Biochemist: The target is a flavodoxin family protein from Pseudomonadota, and this sequence may be just one domain of it: MKENESFLFLLGSARRNGNTEQLARIAAAALPETAMQDWLHLHDYPLPPFVDQRHEPGSVYEAPTGHEARLLERTLAASHLVFAMPLYWYSLPADAKRYLDYWSAWLRVPGVEFKRRMAGKSMSVVTTVSDGDRRAAAPLIDSLRLTADYMSMQFHGAVIAGGNRPGEALAERTAVDELSALLSTRVEA
The starting design is a 65-residue minibinder: MSKKEERRRKAEEMLEKILKAYESGKLKFEDFIKSAFAVLSEYGDDADDVVMKYLRKALKKYKKR

This is the structural model for those sequences.
Amino acid sequence: MKENESFLFLLGSARRNGNTEQLARIAAAALPETAMQDWLHLHDYPLPPFVDQRHEPGSVYEAPTGHEARLLERTLAASHLVFAMPLYWYSLPADAKRYLDYWSAWLRVPGVEFKRRMAGKSMSVVTTVSDGDRRAAAPLIDSLRLTADYMSMQFHGAVIAGGNRPGEALAERTAVDELSALLSTRVEA
Amino acid sequence: MSKKEERRRKAEEMLEKILKAYESGKLKFEDFIKSAFAVLSEYGDDADDVVMKYLRKALKKYKKR
Repeated sequence: MKENESFLFLLGSARRNGNTEQLARIAAAALPETAMQDWLHLHDYPLPPFVDQRHEPGSVYEAPTGHEARLLERTLAASHLVFAMPLYWYSLPADAKRYLDYWSAWLRVPGVEFKRRMAGKSMSVVTTVSDGDRRAAAPLIDSLRLTADYMSMQFHGAVIAGGNRPGEALAERTAVDELSALLSTRVEA
Repeated sequence: MSKKEERRRKAEEMLEKILKAYESGKLKFEDFIKSAFAVLSEYGDDADDVVMKYLRKALKKYKKR
């Protein structure tokens, strides 16, 4: 792991310390101590419903404030984004989807240069499924892969773990090892 | 000492005890993990960096076996 590696762990669960968060934290414990880790619970940063201004005559995208500004700043500061997302109805939790909706505004805020500043960052995904049906996670994973591709990010992959109870994901050593390997993947210059 | 600093200190004391129990063989790795996340649940973001510090220590021992 080279210097200046910084990880933003985007936690999408509606509750603290769920299985995706626990799995991500265990895998992150294997990262070098020099890697900065930023742990962000999206539920703690509520955003208003997204308003799409793209086609409104005379619209101006103003600089973000409050929770939105903090989310933007922490997103731009990281070299690696890790989406730790429970599977809610085969998709991203609502708070995570709203966070991504705001990327549309950030692309258009003067001076942010969001697409340029996101380019080259990594994206990794960890999610869980009930009863081992890994296909259930495909819509969530595919939506994030397409997002990474559009933003010129490096999609490093996704880990799918089982278990709905606290601690069950921790018994899945393969999932921990897979996520640790993803987190250790270098971004390309 | 602020309330945040006091809560962080209490979390570290609990984690140190739990880690010693794990390192001595009195606690299995899975039970250490459950206990560490219980500390994170109780103390929240005030204990975030401390919980990660102790997870790292326990993981090193777990991988050595």
Every verdict on binding here, like every structure, comes from computed interface scores and not from experiment, so whether any design really binds is unknown. The first mutant is Asp45Glu + Arg56Ile + Arg65Tyr, with two changes in the binder's helix 3 and one in its C-terminal loop. How does it compare with the starting design?

Structural biologist: Predicted binding is strongly reduced, so the starting design remains the running best. There, the binder's Asp45 forms a salt bridge with the target's Arg16, Arg56 lies against the target's Glu33, and Arg65 sits near the target's Arg173, a pairing of like charges. The model settles on no trustworthy placement for the mutant, so there are no new contacts to read. Arg56Ile removes a positive charge beside an acidic target residue, which may contribute, but the three changes can't be separated.

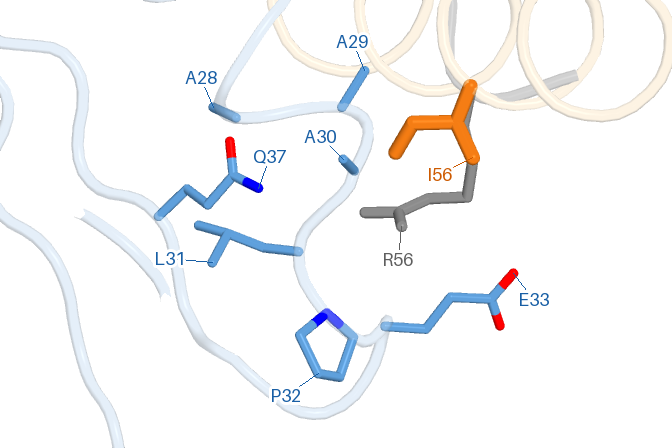
Close-up of Arg56Ile near the target's Ala28, Ala29, Ala30, Leu31 and Glu33, with the mutant laid onto the earlier design's pose; the old side chain is gray, the new one orange and the target's residues blue. Here and below, any dashes link polar atoms that lie close in one sampled model; the text follows the consensus of the predictions, so the two can differ.

Biochemist: Next, Phe37Asn + Arg56Glu + Arg65Trp, again on the starting design. Position 37 is in helix 2 of the binder. What happens?

Structural biologist: Again a large drop in predicted binding, and the running best stands. Before the change, the binder's Phe37 packs against the target's Gln22, Arg25 and Ile26, all on one target helix. The mutant has no reliable predicted pose. Asn is smaller and more polar than Phe, a likely handicap beside Ile26, while Arg56Glu sets a negative charge near the target's Glu33. Either could matter, and this mutant can't say which does.

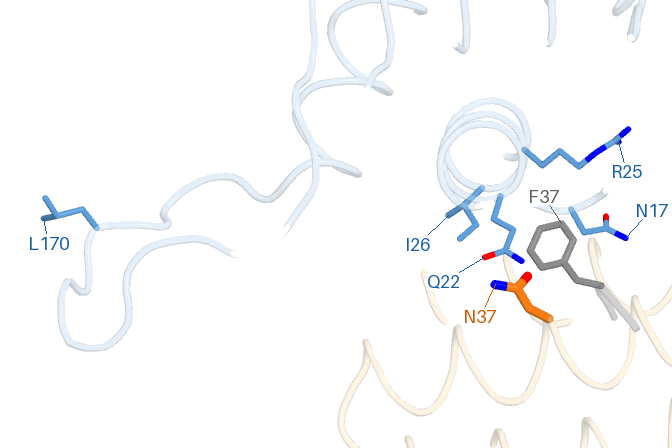
Close-up of Phe37Asn, with the target's Asn17, Gln22, Arg25, Ile26 and Leu170 drawn.

Biochemist: Now a single change at that helix 2 position, Phe37Lys. Does a long, charged side chain suit it?

Structural biologist: Predicted binding is reduced, plainly though less drastically than in the two mutants before it. This time the pose can be read. Lys37 still packs on the target's Gln22 and Ile26, its backbone hydrogen-bonds to Gln22, and its side chain gains a salt bridge with the target's Glu172. Nearby, the binder's Leu40 and Ser41 pick up contacts with Gln22, and Leu55 reaches Ile26. What goes is the packing on Arg25. A plausible reading is that the new salt bridge doesn't repay the loss of a broad aromatic surface. Phe37 stays.

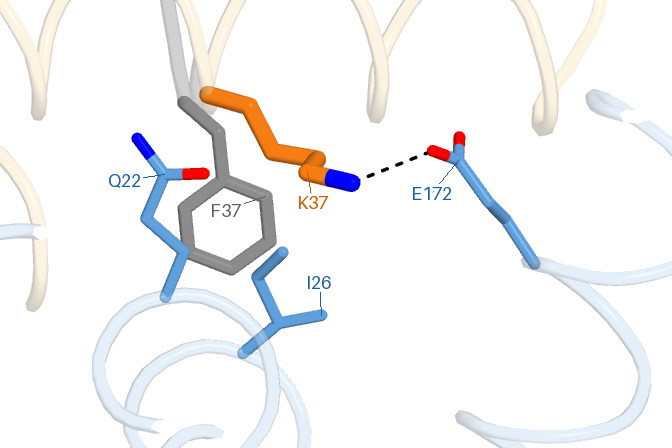
Close-up of Phe37Lys near the target's Gln22, Ile26 and Glu172, with the old binder laid onto the new pose.

Biochemist: One turn further along helix 2 is Leu40. What does Leu40Ile do?

Structural biologist: It strongly reduces predicted binding, and the running best is still the starting design. Leu40 packs on the target's Asn17 and Arg25; with Ile there, the prediction no longer yields a dependable pose. Ile is as greasy as Leu and the same size, so hydrophobicity can't explain the result. The difference is shape: Ile branches right beside the backbone, which may fit this spot poorly.

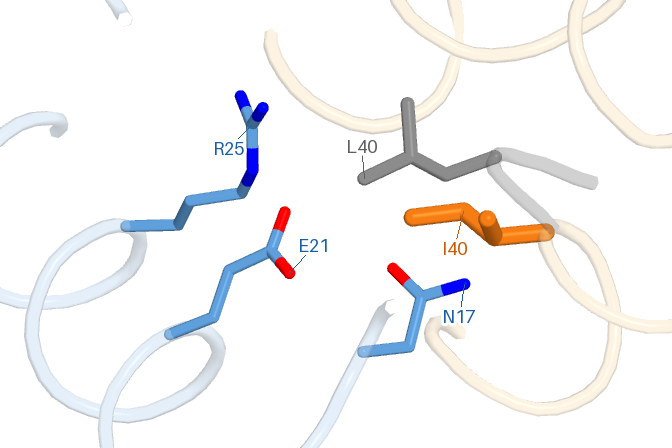
Close-up of Leu40Ile, with the target's Asn17, Glu21 and Arg25 drawn.

Biochemist: Then Ile33Glu + Asp48Asn + Met52Leu, one change in helix 2 and two in helix 3. How does this one fare?

Structural biologist: Predicted binding is reduced, and nothing is carried forward. Glu33 keeps the packing on the target's Ile26 and adds a salt bridge with the target's Arg173. Asn48 has only a hydrogen bond to Arg25 where Asp48 had a salt bridge. Leu52 touches Ala29 alone, while Met52 also covered Arg25 and Ala28. The likely cost is weaker engagement of Arg25, through lost charge and lost packing, although the three changes share the result.

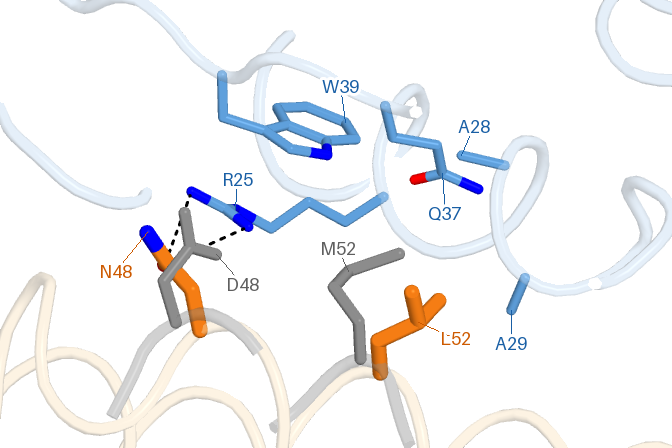
Close-up of Met52Leu and Asp48Asn, with the target's Arg25, Ala28, Ala29, Gln37 and Trp39 drawn.

Biochemist: Staying in helix 3, what about Leu55Ala?

Structural biologist: Predicted binding falls sharply, and Leu55 is kept. In the running best, Leu55 packs on the target's Arg25. The Ala55 mutant has no pose worth interpreting. Ala is much smaller, so the simplest inference is that it leaves a gap where Leu filled space.

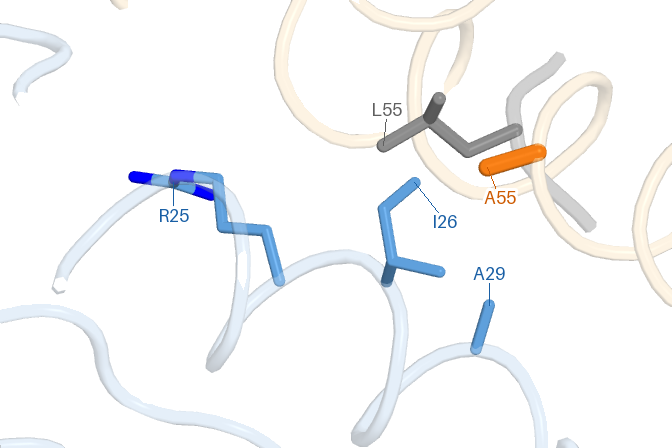
Close-up of Leu55Ala, with the target's Arg25, Ile26 and Ala29 drawn.

Biochemist: Back to position 40 in helix 2, with an aromatic side chain this time: Leu40Phe. What is the outcome?

Structural biologist: Predicted binding is greatly improved, and the Leu40Phe mutant becomes the running best. Phe40 keeps the contacts with the target's Asn17 and Arg25 and adds Glu21. There is a price: the binder's Asp48 loses its salt bridge with Arg25. The larger aromatic side chain probably covers more of the target here, and in the prediction that outweighs the lost salt bridge.

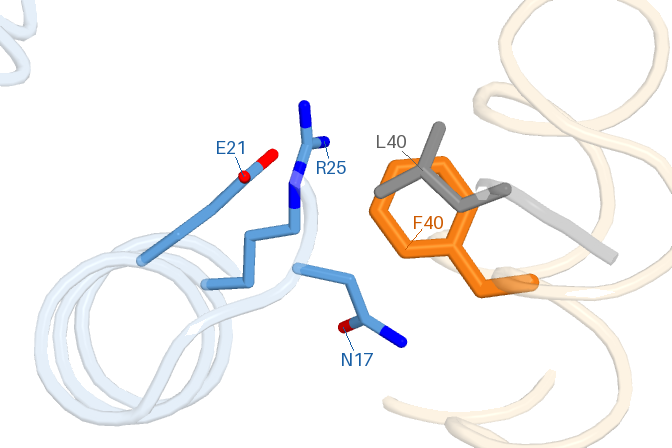
Close-up of Leu40Phe, with the target's Asn17, Glu21 and Arg25 drawn.

Biochemist: So Phe40 is carried forward. On that background, Phe37Tyr adds just a hydroxyl group. How does it do?

Structural biologist: Predicted binding is strongly reduced, so Phe37 stays. In this running best, Phe37 packs on the target's Gln22, Arg25, Ile26 and Leu170, and its backbone hydrogen-bonds to Asn17. The Tyr37 mutant gives no confident placement. Since Tyr is also aromatic, the hydroxyl is the obvious suspect: a polar group may be poorly accommodated near Ile26 and Leu170.

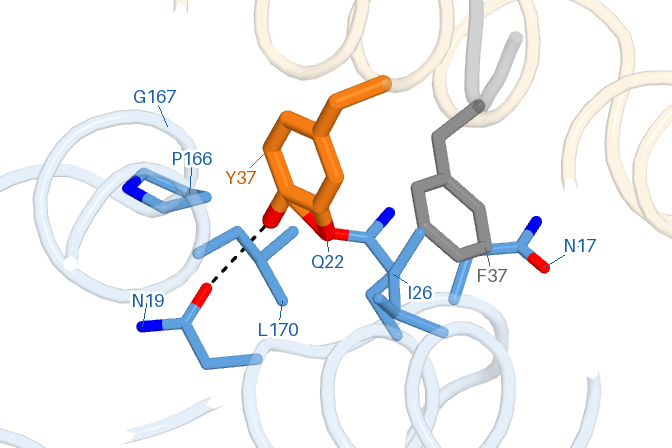
Close-up of Phe37Tyr, with the target's Asn17, Asn19, Gln22, Ile26, Pro166, Gly167 and Leu170 drawn.

Biochemist: Phe29Tyr makes the same swap at the start of the interface, also in helix 2. Same question.

Structural biologist: Predicted binding is reduced, and the running best is unchanged. Phe29 packs on the target's Val176, but Tyr29 loses that contact and only grazes Ile26. Other contacts shift too. Asp48 regains its salt bridge with Arg25 and Leu55 packs on Arg25, while Met52 lets go of Ala29 and Tyr62 of Val176. The added hydroxyl probably suits a greasy neighbour such as Val176 less well.

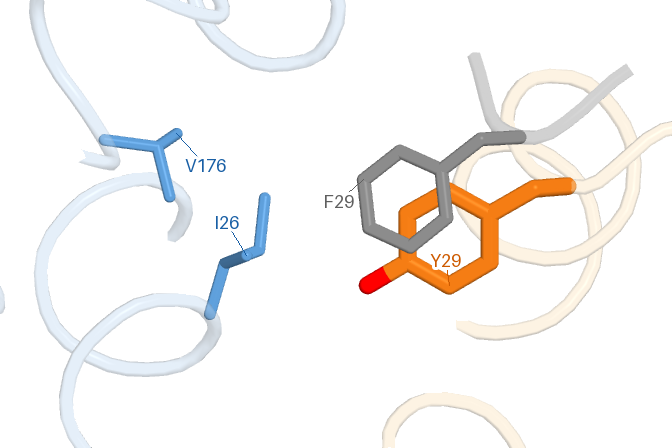
Close-up of Phe29Tyr, with the target's Ile26 and Val176 drawn.

Biochemist: Phe37Asn has appeared only in company. What does it do alone, with Phe40 in place?

Structural biologist: By itself it strongly reduces predicted binding, so Phe37 is kept again. The contacts at stake are those with Gln22, Arg25, Ile26 and Leu170 of the target, and the mutant has no reliable pose to show what replaces them. Asn is both smaller and polar, a likely mismatch for this largely hydrophobic contact. On this background, the single change is enough for a large loss.

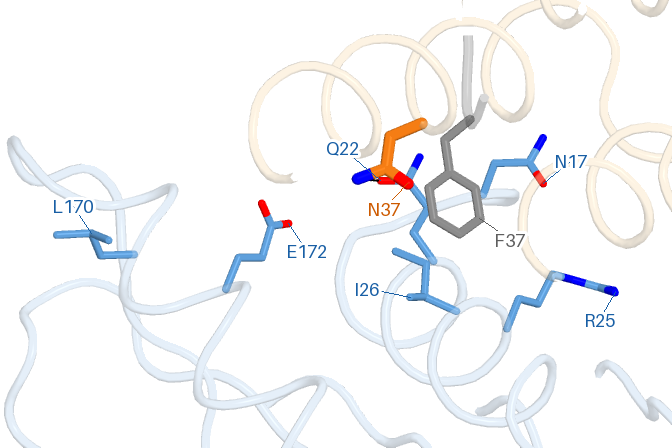
Close-up of Phe37Asn on the Phe40 background, with the target's Asn17, Gln22, Arg25, Ile26, Leu170 and Glu172 drawn.

Biochemist: Next is Phe40Asp + Leu55Tyr + Tyr62Phe, one change in helix 2 and two in helix 3. What is predicted?

Structural biologist: Predicted binding is strongly reduced, and none of the three is kept. Before the change, Phe40 packs on the target's Asn17, Glu21 and Arg25, Leu55 packs on Ile26, and Tyr62 packs on Val176 and hydrogen-bonds to Asp177. No trustworthy pose emerges for the mutant. Asp40 would bring a negative charge close to the target's Glu21, a plausible problem, but the blame can't be divided among the three.

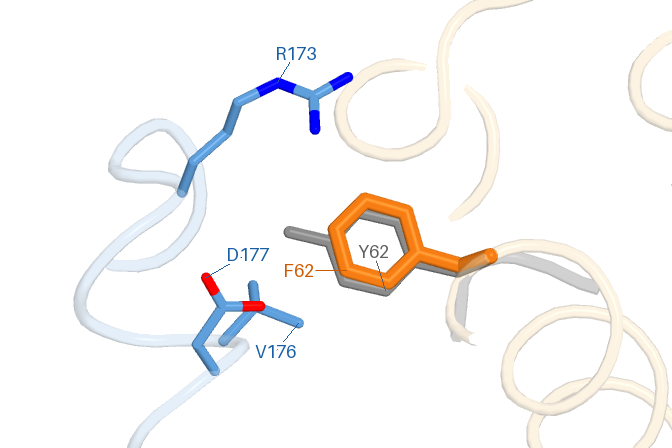
Close-up of Tyr62Phe near the target's Arg173, Val176 and Asp177, with the mutant laid onto the earlier design's pose.

Biochemist: Leu55Ile, then, as a single change in helix 3?

Structural biologist: Predicted binding is reduced, and Leu55 remains. Leu55 packs on the target's Ile26, whereas Ile55 makes only slight contact with Ala29. The two side chains are equally large and greasy, so shape is the likely reason, with Ile's branch close to the backbone directing its bulk differently.

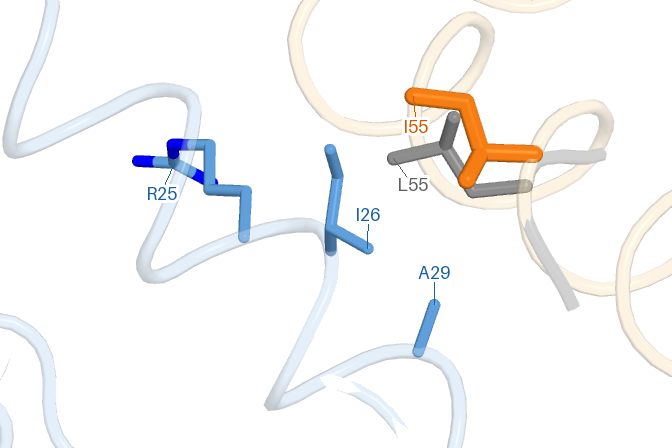
Close-up of Leu55Ile, with the target's Arg25, Ile26 and Ala29 drawn.

Biochemist: Now Lys28Ser + Phe40Leu + Met52Gln. The first lies in a loop, the second undoes an earlier change, and the third is in helix 3. Where does that leave binding?

Structural biologist: Predicted binding is reduced, and Phe40 is retained. Leu40 packs only on the target's Arg25, without Asn17 or Glu21. Gln52 hydrogen-bonds to the backbone of Arg25 and to the side chains of Arg25 and Gln37, and it touches Trp39, but it gives up Ala28 and Ala29. Asp48 recovers its salt bridge with Arg25, while Phe29 and Tyr62 both lose Val176. Position 28 has no steady target contact either way. The smaller Leu40 probably accounts for part of the loss; the share due to Gln52 is unclear.

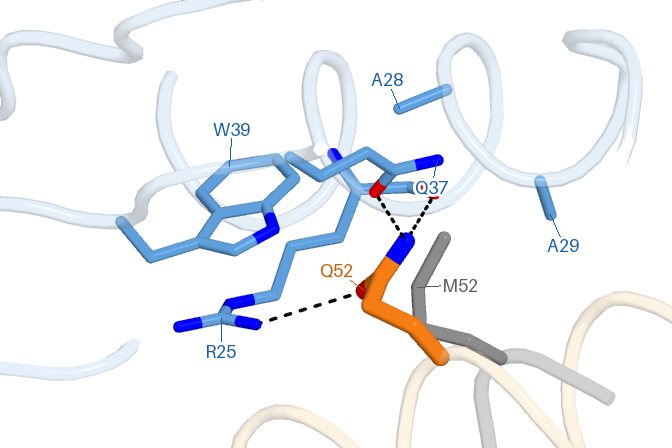
Close-up of Met52Gln, with the target's Arg25, Ala28, Ala29, Gln37 and Trp39 drawn.

Biochemist: Consider Ile33Leu + Ser41Asp + Asp48Glu, two changes in helix 2 and one in helix 3. What do they do together?

Structural biologist: Predicted binding is improved, and all three changes join Phe40 in the new running best. Leu33 packs on the target's Ile26 and Leu170, just as Ile33 did. Asp41 hardly meets Asn17, so the hydrogen bond from Ser41 is lost. The clearest gain is at position 48: Asp48 was making little contact with Arg25, while Glu48 packs on it and forms a salt bridge. Leu55 also returns to Arg25. Glu's longer acidic side chain may simply reach Arg25 better, but the improvement belongs to the trio.

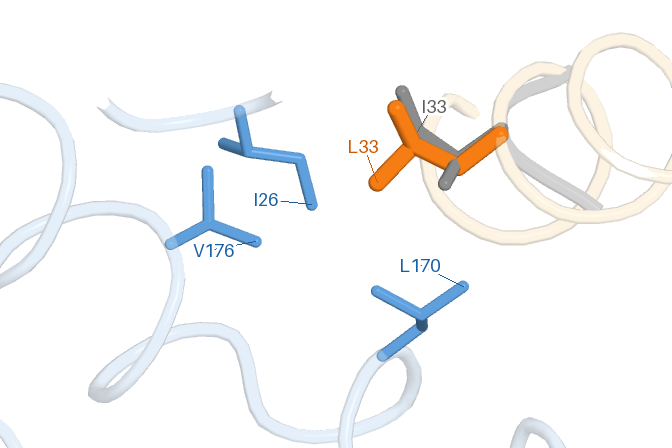
Close-up of Ile33Leu, with the target's Ile26, Leu170 and Val176 drawn.

Biochemist: On that design, Met1Ser + Glu30Ile + Lys64Ala. Positions 1 and 64 are near the chain ends, and 30 is in helix 2. What changes?

Structural biologist: Predicted binding is essentially unchanged, so the running best stays as it is, with Glu30. Positions 1 and 64 have no steady target contact before or after. Glu30 forms a salt bridge with the target's Arg173, and Ile30 replaces it with faint contact to Leu170 and Ala171. Perhaps that salt bridge adds little overall, though a small effect could be hidden by the other two changes.

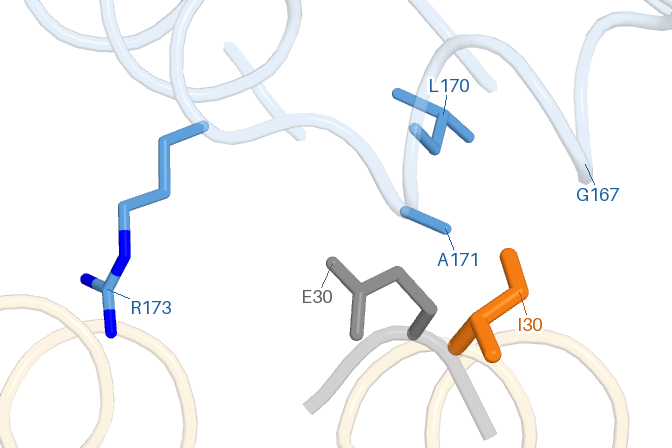
Close-up of Glu30Ile, with the target's Gly167, Leu170, Ala171 and Arg173 drawn.

Biochemist: Which design is the overall best, then?

Structural biologist: The one carrying Leu40Phe + Ile33Leu + Ser41Asp + Asp48Glu. Its predicted binding is far better than the starting design's, and its modelled interface is confident.
The final sequence: MSKKEERRRKAEEMLEKILKAYESGKLKFEDFLKSAFAVFDEYGDDAEDVVMKYLRKALKKYKKR

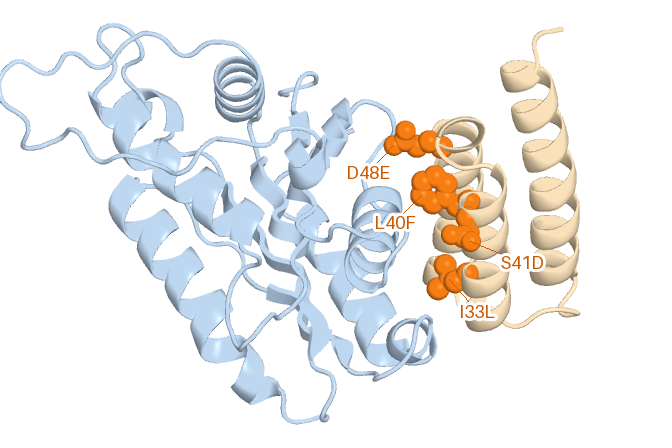
The whole final complex, with the target pale blue, the binder pale orange and the side chains that differ from the start shown as orange spheres.

Biochemist: What does this target want from a binder?

Structural biologist: The predictions favor a greasy, well-shaped helix 2 set against the target's helix around Gln22, Arg25 and Ile26, with acidic side chains placed to meet its arginines.

Position 37 wants Phe: Asn, Lys and Tyr all reduce predicted binding, and each brings in a polar group. Position 40 also favors Phe. Leu is weaker there, Ile much worse on the starting design, and Asp appears only in a poor trio. Position 29 favors Phe over Tyr, beside the target's Val176.

In helix 3, position 55 wants Leu. Ala is too small and Ile, though equally greasy, is also worse, so shape seems to count as well as size. Position 48 should probably be acidic to pair with Arg25: Glu came with an improvement and Asn with a loss, both in company. Met52 covers Arg25, Ala28 and Ala29, and the mutants replacing it with Leu or Gln do worse, again alongside other changes.

Biochemist: And what should a designer avoid?

Structural biologist: Polar replacements for the phenylalanines at 29 and 37, and branching next to the backbone at 40 and 55. A new hydrogen bond or salt bridge is also no guarantee: Lys37 gains one of each and is still predicted to bind less well. The evidence is thinner for Asp45, Arg56 and Tyr62, which were changed only in groups, so keeping them is the cautious choice. Position 30 looks more tolerant, since losing its salt bridge came with no predicted change.